# Fitting a minibinder to a helix and strand surface of RuvC

This site asks a binder to cover nonpolar side chains while satisfying the charges and exposed backbone groups around them. The target is the crossover junction endodeoxyribonuclease RuvC from a Candidatus Uhrbacteria bacterium, and the binder is a helical protein of 63 residues. All structures and binding outcomes here are computed predictions, not measurements.

Target sequence: MSEQGYILMGLDPGYGRMGFGVIFVNAGKVELVDYGVMVTTSGDAFENRLLSLANDLGNLFAHHKPHAVAIEKLFFGKSSSTAMHVSEARGVALLMAAQAGTPVFEFTPAQIKKALTGNGAATKSGVQKMVKEFLNLPKPPKPDDAADALAAAIALSNKKW

Starting binder: MITIEDLREIKRRVSPKYSMGDQIAIKQAIEQGLTGEEALEFLEEFSSDEFYEVVLKEWKELQ

A model of the two together, with the target as the first chain:
């Protein structure tokens, strides 16, 4: 494996959709490779949406071959169908990372915020602005799900490993 | 207005040149049966600005 650089992926599990972001890390600098959103809405049978998500994730892992993946930790105050769907989609992401042999690193929202801004209590817009700055983009990536996934990948790039 | 058949043709023509994020976005528009303004709004939201501009250009050429 080349010492010149490596690929990291971030995942942002959410209700009905999962953001992903892929970066190339070289000599302490990060570059944008790819980003987007995989939709897991309740409009179709949920198990079929999970299958589609699994196929998309499998293709992403096979194509990008990331060194590691960052996934945001989930925190539940109260069970709901939304929280269950997010947890189930996250489980698919963990499974697909395991099948690809890709190490998984979990981050809290505060850890991601601190990694990008120096402030664990930073606003969402502040984090997204730093994503734009780190990746040298003319504007923050859209939609928010993809920007948040890129933030997780950038947080991982700051980790010793 | 842009049809499912238009979206499938555009996807076939340009997808290999663009990121997987862009490829997923147009695939999702097709799977959801989106057409016309709804398809364009979805692609504007979920694909890169560069890909969205190409979709508009390719659609114009299909007219």
């Amino acid at each position: 494996m080349s010492e010149q650089g490596y690929i990291l992926m971030g995942l942002d599990p959410g209700y009905g959709r999962m953001g992903f972001g892929v970066i190339f890390v070289n000599a302490g600098k990060v570059e944008l490779v790819d980003y987007g959103v995989m939709v897991t809405t309740s409009g179709d049978a949920f198990e079929n949406r999970l299958l589609s998500l699994a196929n998309d994730l499998g293709n992403l892992f096979a194509h990008h071959k990331p060194h590691a993946v960052a996934i945001e930790k989930l925190f539940f105050g109260k069970s709901s169908s939304t929280a269950m769907h997010v947890s189930e989609a996250r489980g698919v992401a963990l499974l697909m990372a395991a099948q690809a042999g890709t190490p998984v690193f979990e981050f809290t929202p505060a850890q991601i915020k601190k990694a990008l801004t120096g402030n664990g209590a930073a606003t969402k817009s502040g984090v997204q602005k730093m994503v734009k700055e780190f990746l040298n983009l003319p504007k923050p990536p859209k939609p928010d799900d993809a920007a948040d996934a890129l933030a997780a990948a950038i947080a991982l790039s700051n980790k010793k490993w | 207005m842009i049809t499912i058949e238009d979206l499938r043709e555009i996807k076939r023509r340009v997808s290999p040149k663009y990121s997987m994020g862009d490829q997923i976005a147009i695939k999702q528009a097709i799977e959801q049966g989106l057409t016309g303004e709804e398809a364009l709004e979805f692609l504007e939201e979920f694909s890169s600005d560069e890909f969205y501009e190409v979709v508009l250009k390719e659609w114009k050429e299909l007219q």

Initially, the binder's second helix lies against target F20, M38, V39 and L60, with hydrogen bonds to D34 and a salt bridge to D56. Its third and fourth helices reach toward target K139, K142 and P143. Each variant is compared with the parent, the best design so far, which changes only when a variant improves on it.

## F42L

The predicted interface with F42L is likely worse than the parent's. Binder F42, in the third helix, rests against target V39, and leucine loses that contact. The smaller side chain probably lacks the reach, and new contacts from binder I24 and Q28 do not compensate.

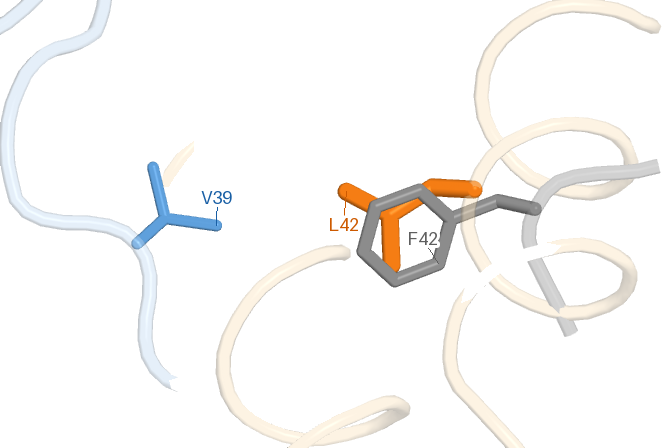
F42L beside target V39, with the old side chain gray, the new one orange and target residues blue. The close-ups each come from a single predicted structure, whose polar contacts are dashed; the discussion ignores those that don't recur across predictions.

## G21K

With G21K included, the binder is expected to underperform the parent. This second-helix position keeps its backbone hydrogen bond to target D34, and lysine adds packing and a hydrogen bond with Y35. However, binder S19, S47 and D49 each lose a polar contact, suggesting that making room for a side chain shifts the binder.

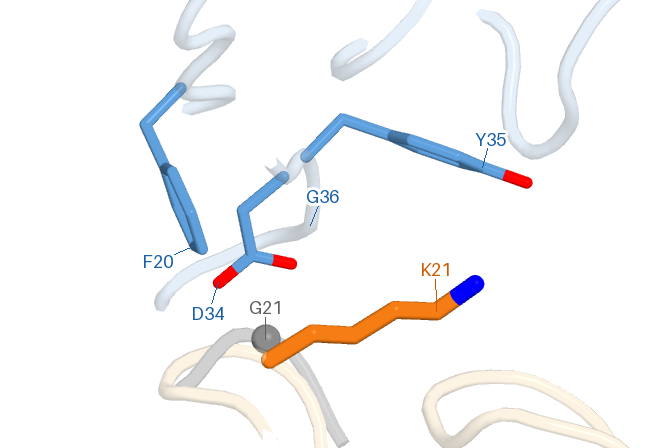
G21K with target F20, D34, Y35 and G36.

## R8E/Q28G/E31R

Relative to the parent, R8E/Q28G/E31R probably binds better in the model, and all three edits carry forward. In the second helix, E31 only grazes target S52, whereas R31 lies against it, hydrogen-bonds to it and to the V39 backbone, and forms a salt bridge with D56. Its own backbone bonds to target T41.

Placing a positive charge near an aspartate is a plausible source of the gain, though no edit is isolated. Binder G28 gives up most of glutamine's contact with target V39, and position 8, in the first helix, stays out of contact.

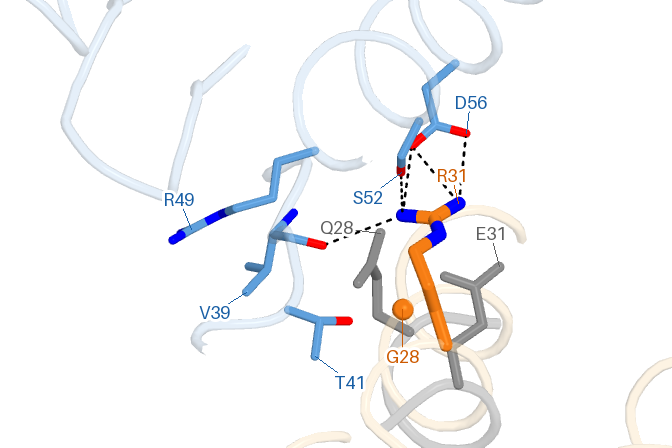
E31R and Q28G with target V39, T41, S52 and D56.

## S19G/I24L/E45Q

For S19G/I24L/E45Q, the modelled interface is about as good as the parent's, so the parent stays. Binder position 24 keeps target F20 and M38 but trades L60 for D56. Loop position 19 and third-helix position 45 make only glancing contacts before and after. The edits could be individually neutral or could cancel.

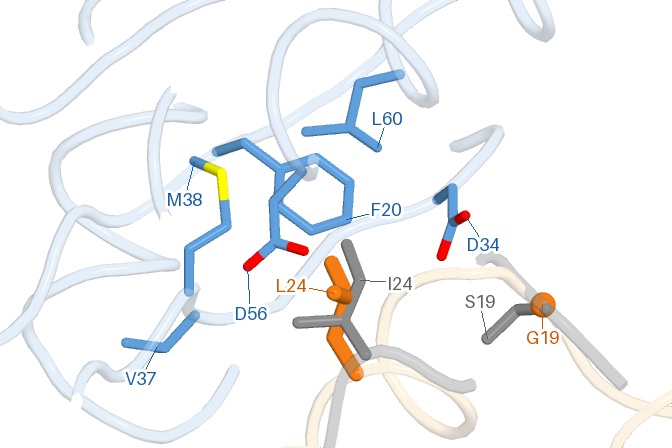
I24L and S19G with target F20, D34, M38, D56 and L60.

## M20F

A binder carrying M20F is predicted to bind less well than the parent. Phenylalanine keeps methionine's backbone bond to target D34 and its contacts with N59, L60 and H63. Farther along the helix, binder I24 loses target L60 and binder K27 loses its salt bridge to D56. The rigid ring may fit less easily than flexible methionine, displacing its neighbors.

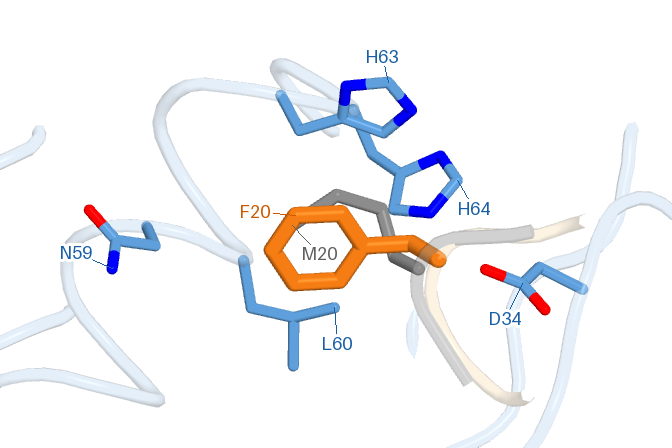
M20F with target D34, N59, L60, H63 and H64.

## R31H/E45Y

Compared with the parent, R31H/E45Y probably binds worse in the model. Binder H31 keeps only the backbone bond to target T41, losing V39, S52 and D56. Shorter and mostly uncharged, histidine is a poor substitute for arginine's reach and charge. Binder Y45 settles against target P143, but the pair is still a net loss.

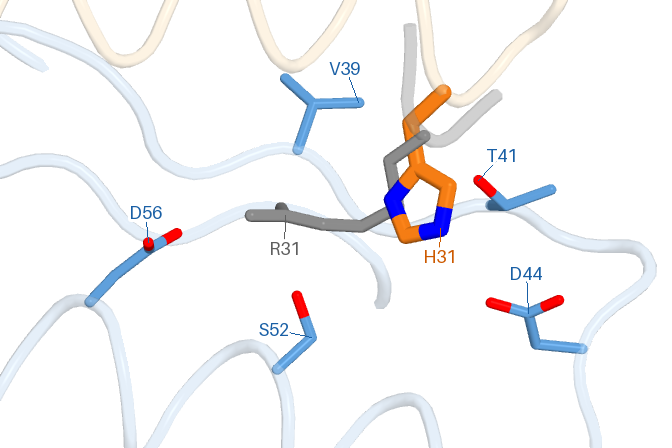
R31H with target V39, T41, S52 and D56.

## I24N/K27R/G28Y

The computed interface for I24N/K27R/G28Y is far worse than the parent's. Binder N24 only brushes target F20 and leaves M38 and L60, as might be expected of a small amide on a nonpolar patch. Binder R27 preserves the salt bridge to target D56. Binder Y28 adds contacts with target M38, V39 and D56, but binder R31 loses some of its own, perhaps through crowding.

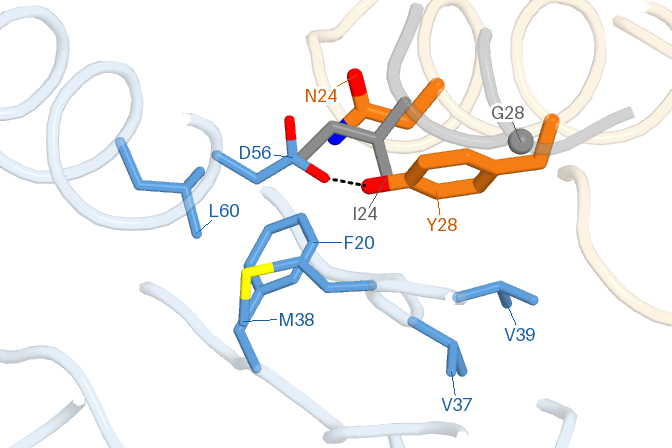
I24N and G28Y with target F20, M38, V39, D56 and L60.

## K27I/R31I/F42Y

With K27I/R31I/F42Y, the binder is expected to fall far below the parent. The model cannot place it reliably, so new contacts are unknown. The isoleucines remove both positive charges that pair with target D56, a likely cost. The effect of adding a hydroxyl near target V39 cannot be separated out.

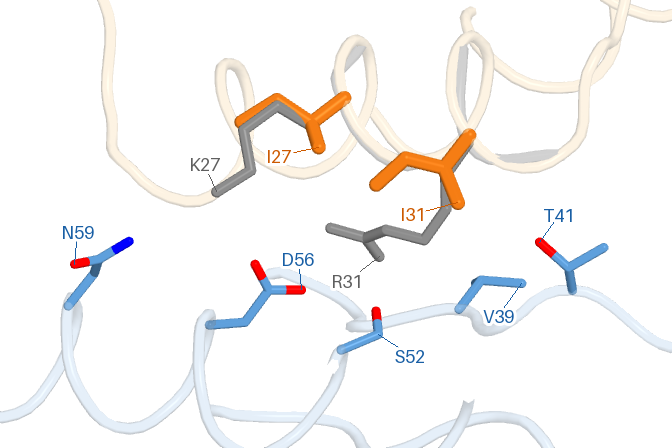
R31I and K27I, laid onto the parent's pose, with target V39, T41, S52, D56 and N59.

## S19Y/F42M/E45F

Relative to the parent, S19Y/F42M/E45F is predicted to bind far worse. Binder Y19 spreads over target V33, D34 and Y35, M42 keeps target V39, and F45 meets target P143. Binder R31 lets go of target S52, but the contacts hardly explain so large a drop.

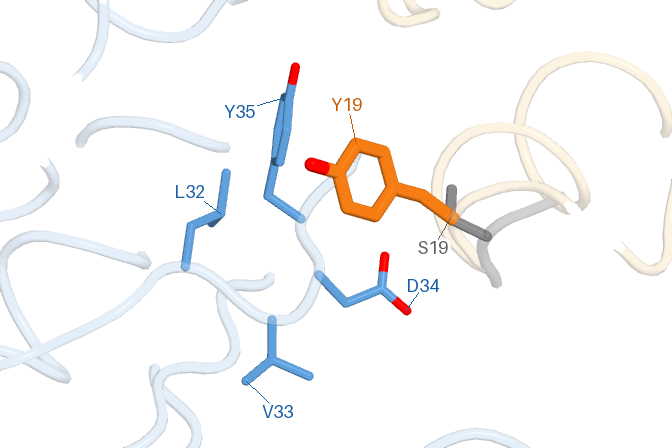
S19Y with target L32, V33, D34 and Y35.

## I24V/Q32I

The predicted interface with I24V/Q32I is likely poorer than the parent's. Binder V24 retains target M38 but loses F20 and L60, suggesting that it is too short to span the patch. At second-helix position 32, isoleucine touches target T41 just as glutamine does. The bond from binder R31 to target S52 also disappears.

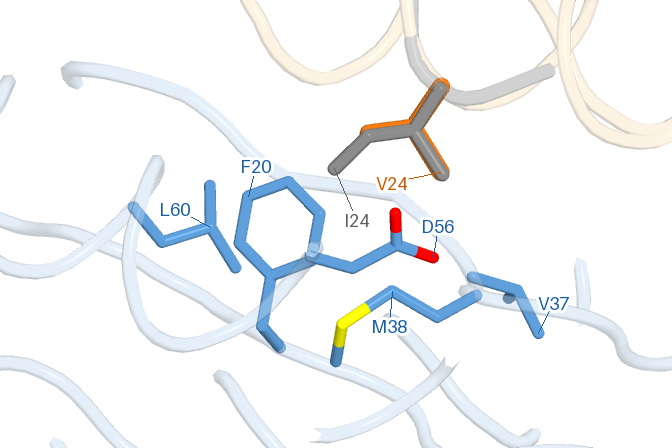
I24V with target F20, V37, M38, D56 and L60.

## M20L/R31V/F46Y

As long as M20L/R31V/F46Y is present, predicted binding trails the parent's by a wide margin. Binder L20 loses target N59, and V31 exchanges arginine's whole polar network for a faint touch on target S42. In the third helix, Y46 keeps target V37 and P143 but loses R17 and V39. All three positions shed contacts, so any could contribute.

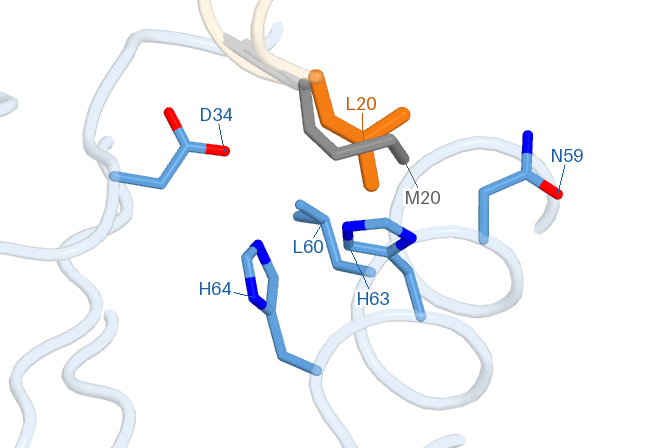
M20L with target D34, N59, L60, H63 and H64.

## I24L

Against the parent, I24L probably binds better in the model, and it carries forward. Leucine keeps target F20, M38 and L60 and adds D56. Branching one carbon farther from the backbone may fit this patch better, and it also suits a helix. Nearby, binder R31 loses its bond to target T41, and binder Q32 moves from T41 to V39. This result suggests that S19G/E45Q masked leucine's benefit earlier.

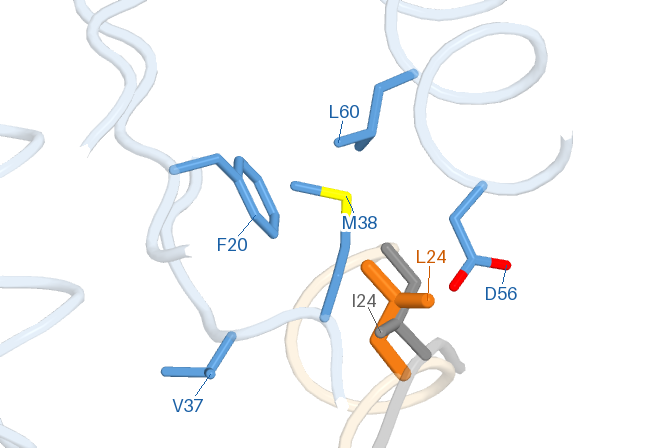
I24L with target F20, V37, M38, D56 and L60.

## L24F/E44Q

The modelled interface for L24F/E44Q is roughly equal to the parent's, so neither edit is kept. Binder F24 covers target F20, M38 and D56 but misses L60, so a larger nonpolar group appears tolerated. Third-helix position 44 bonds to target K142 through its backbone, which glutamine does as readily as glutamate.

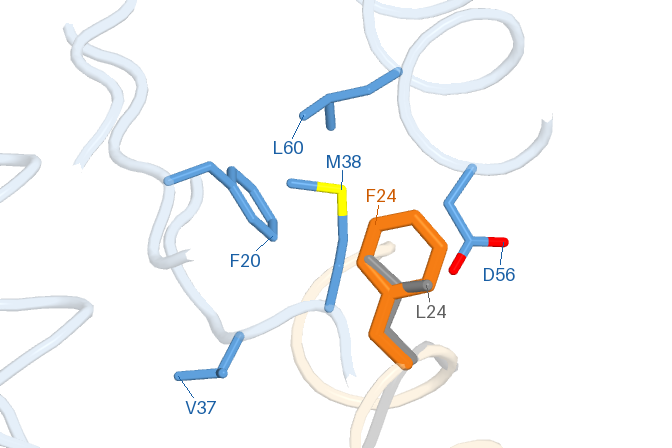
L24F with target F20, V37, M38, D56 and L60.

## E8R/P16N/G28N

With E8R/P16N/G28N included, the binder is expected to underperform the parent badly. First-helix positions 8 and 16 stay clear of the target, though they could affect charge or fold. Binder N28 bonds to the target's V37 backbone and touches V39, while binder L24 loses target D56 and L60. As with tyrosine, a side chain at 28 may gain contacts at its neighbors' expense.

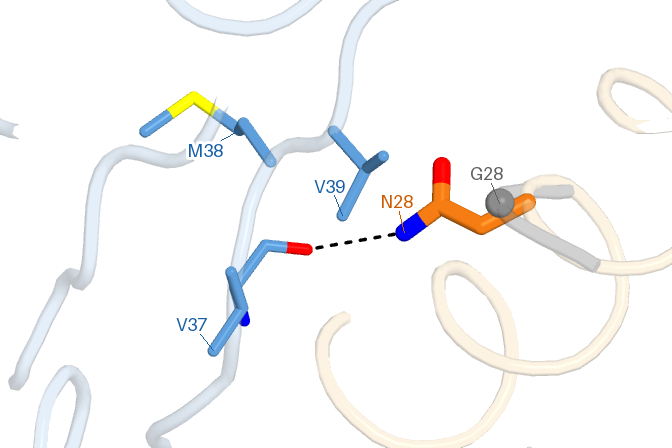
G28N with target V37, M38 and V39.

## M20E/L24R/Q32K

Relative to the parent, M20E/L24R/Q32K probably binds far worse, and the model finds no dependable placement. Binder positions 20 and 24 cover target F20, M38 and L60 in the parent, and burying charges there would be costly. Lysine also replaces the glutamine beside target V39, with an unknown share in the loss.

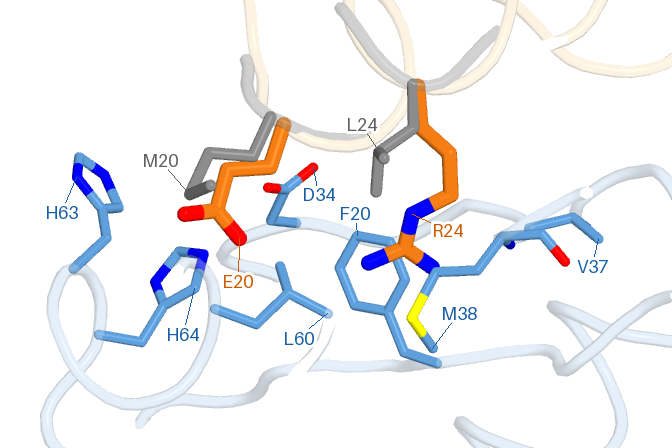
L24R and M20E, laid onto the parent's pose, with target F20, D34, M38, L60 and H63.

## S15G/Q32N

The predicted interface with S15G/Q32N is likely better than the parent's, and both edits carry forward. Binder Q32 leans on target V39, whereas the shorter N32 hydrogen-bonds to the backbone of T40 and S42. Binder F46 also picks up target V39. Satisfying the loop's backbone plausibly helps, although first-helix G15, which like serine makes no lasting contact, could act indirectly.

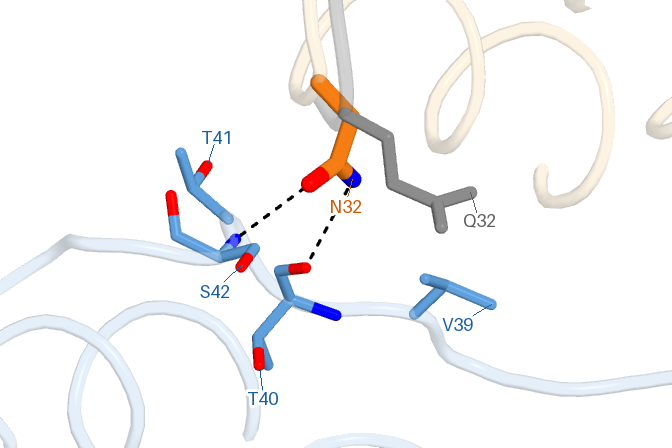
Q32N with target V39, T40, T41 and S42.

## G21F/R31A

A binder carrying G21F/R31A is expected to fall far short of the parent, and its position on the target is unresolved. Alanine cannot make arginine's bonds to target V39, S52 and D56. Phenylalanine adds bulk where the binder's backbone approaches target D34, and where lysine was also unfavorable. Either edit could be responsible.

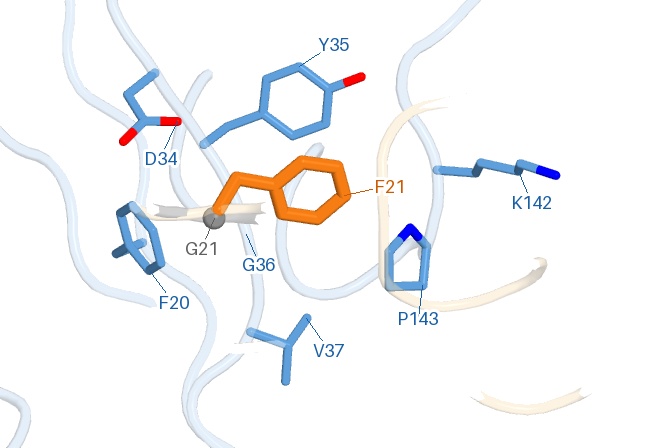
G21F with target F20, D34, Y35 and G36.

## What the predictions favor

The best design carries R8E/S15G/I24L/Q28G/E31R/Q32N. It is predicted to bind far better than the start, with a confidently modelled interface.

Final binder: MITIEDLEEIKRRVGPKYSMGDQLAIKGAIRNGLTGEEALEFLEEFSSDEFYEVVLKEWKELQ

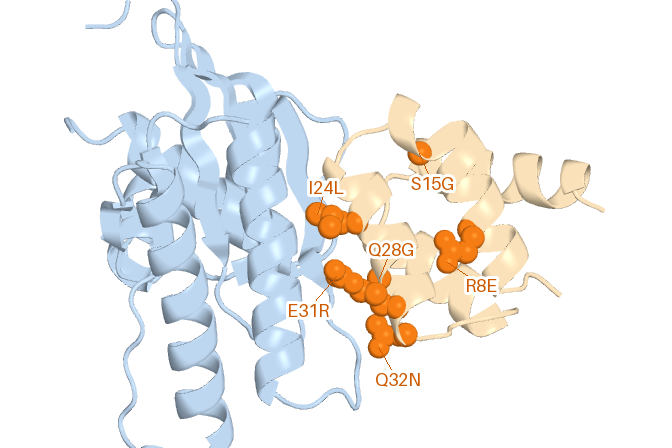
The final complex, with the target pale blue, the binder pale orange and side chains that differ from the start as orange spheres.

The predictions favor a second helix with a nonpolar center and polar anchors. Binder position 24 does best with leucine over target F20, M38 and L60, with phenylalanine apparently tolerated. Flexible methionine suits position 20, against target N59, L60 and H63. Glycine at 21 appears to allow a close approach to target D34, and glycine at 28 may leave room for its neighbors.

Binder K27 and R31 supply positive charge to target D56, with arginine also reaching S52 and the V39 backbone. A short amide at 32 matches the target's T40 to S42 loop. Beyond this helix, binder F42 and F46 cover target V39 and its surroundings, while binder D49, never varied, pairs with target K139 and K142.

The changes to avoid are bulk at 21, an aromatic ring at 20 and leucine at 42. Evidence from combined edits also argues against small or polar residues at 24, charge at 20, bulk at 28 and giving up arginine at 31. Here an added contact is often a poor trade when it disturbs those already in place.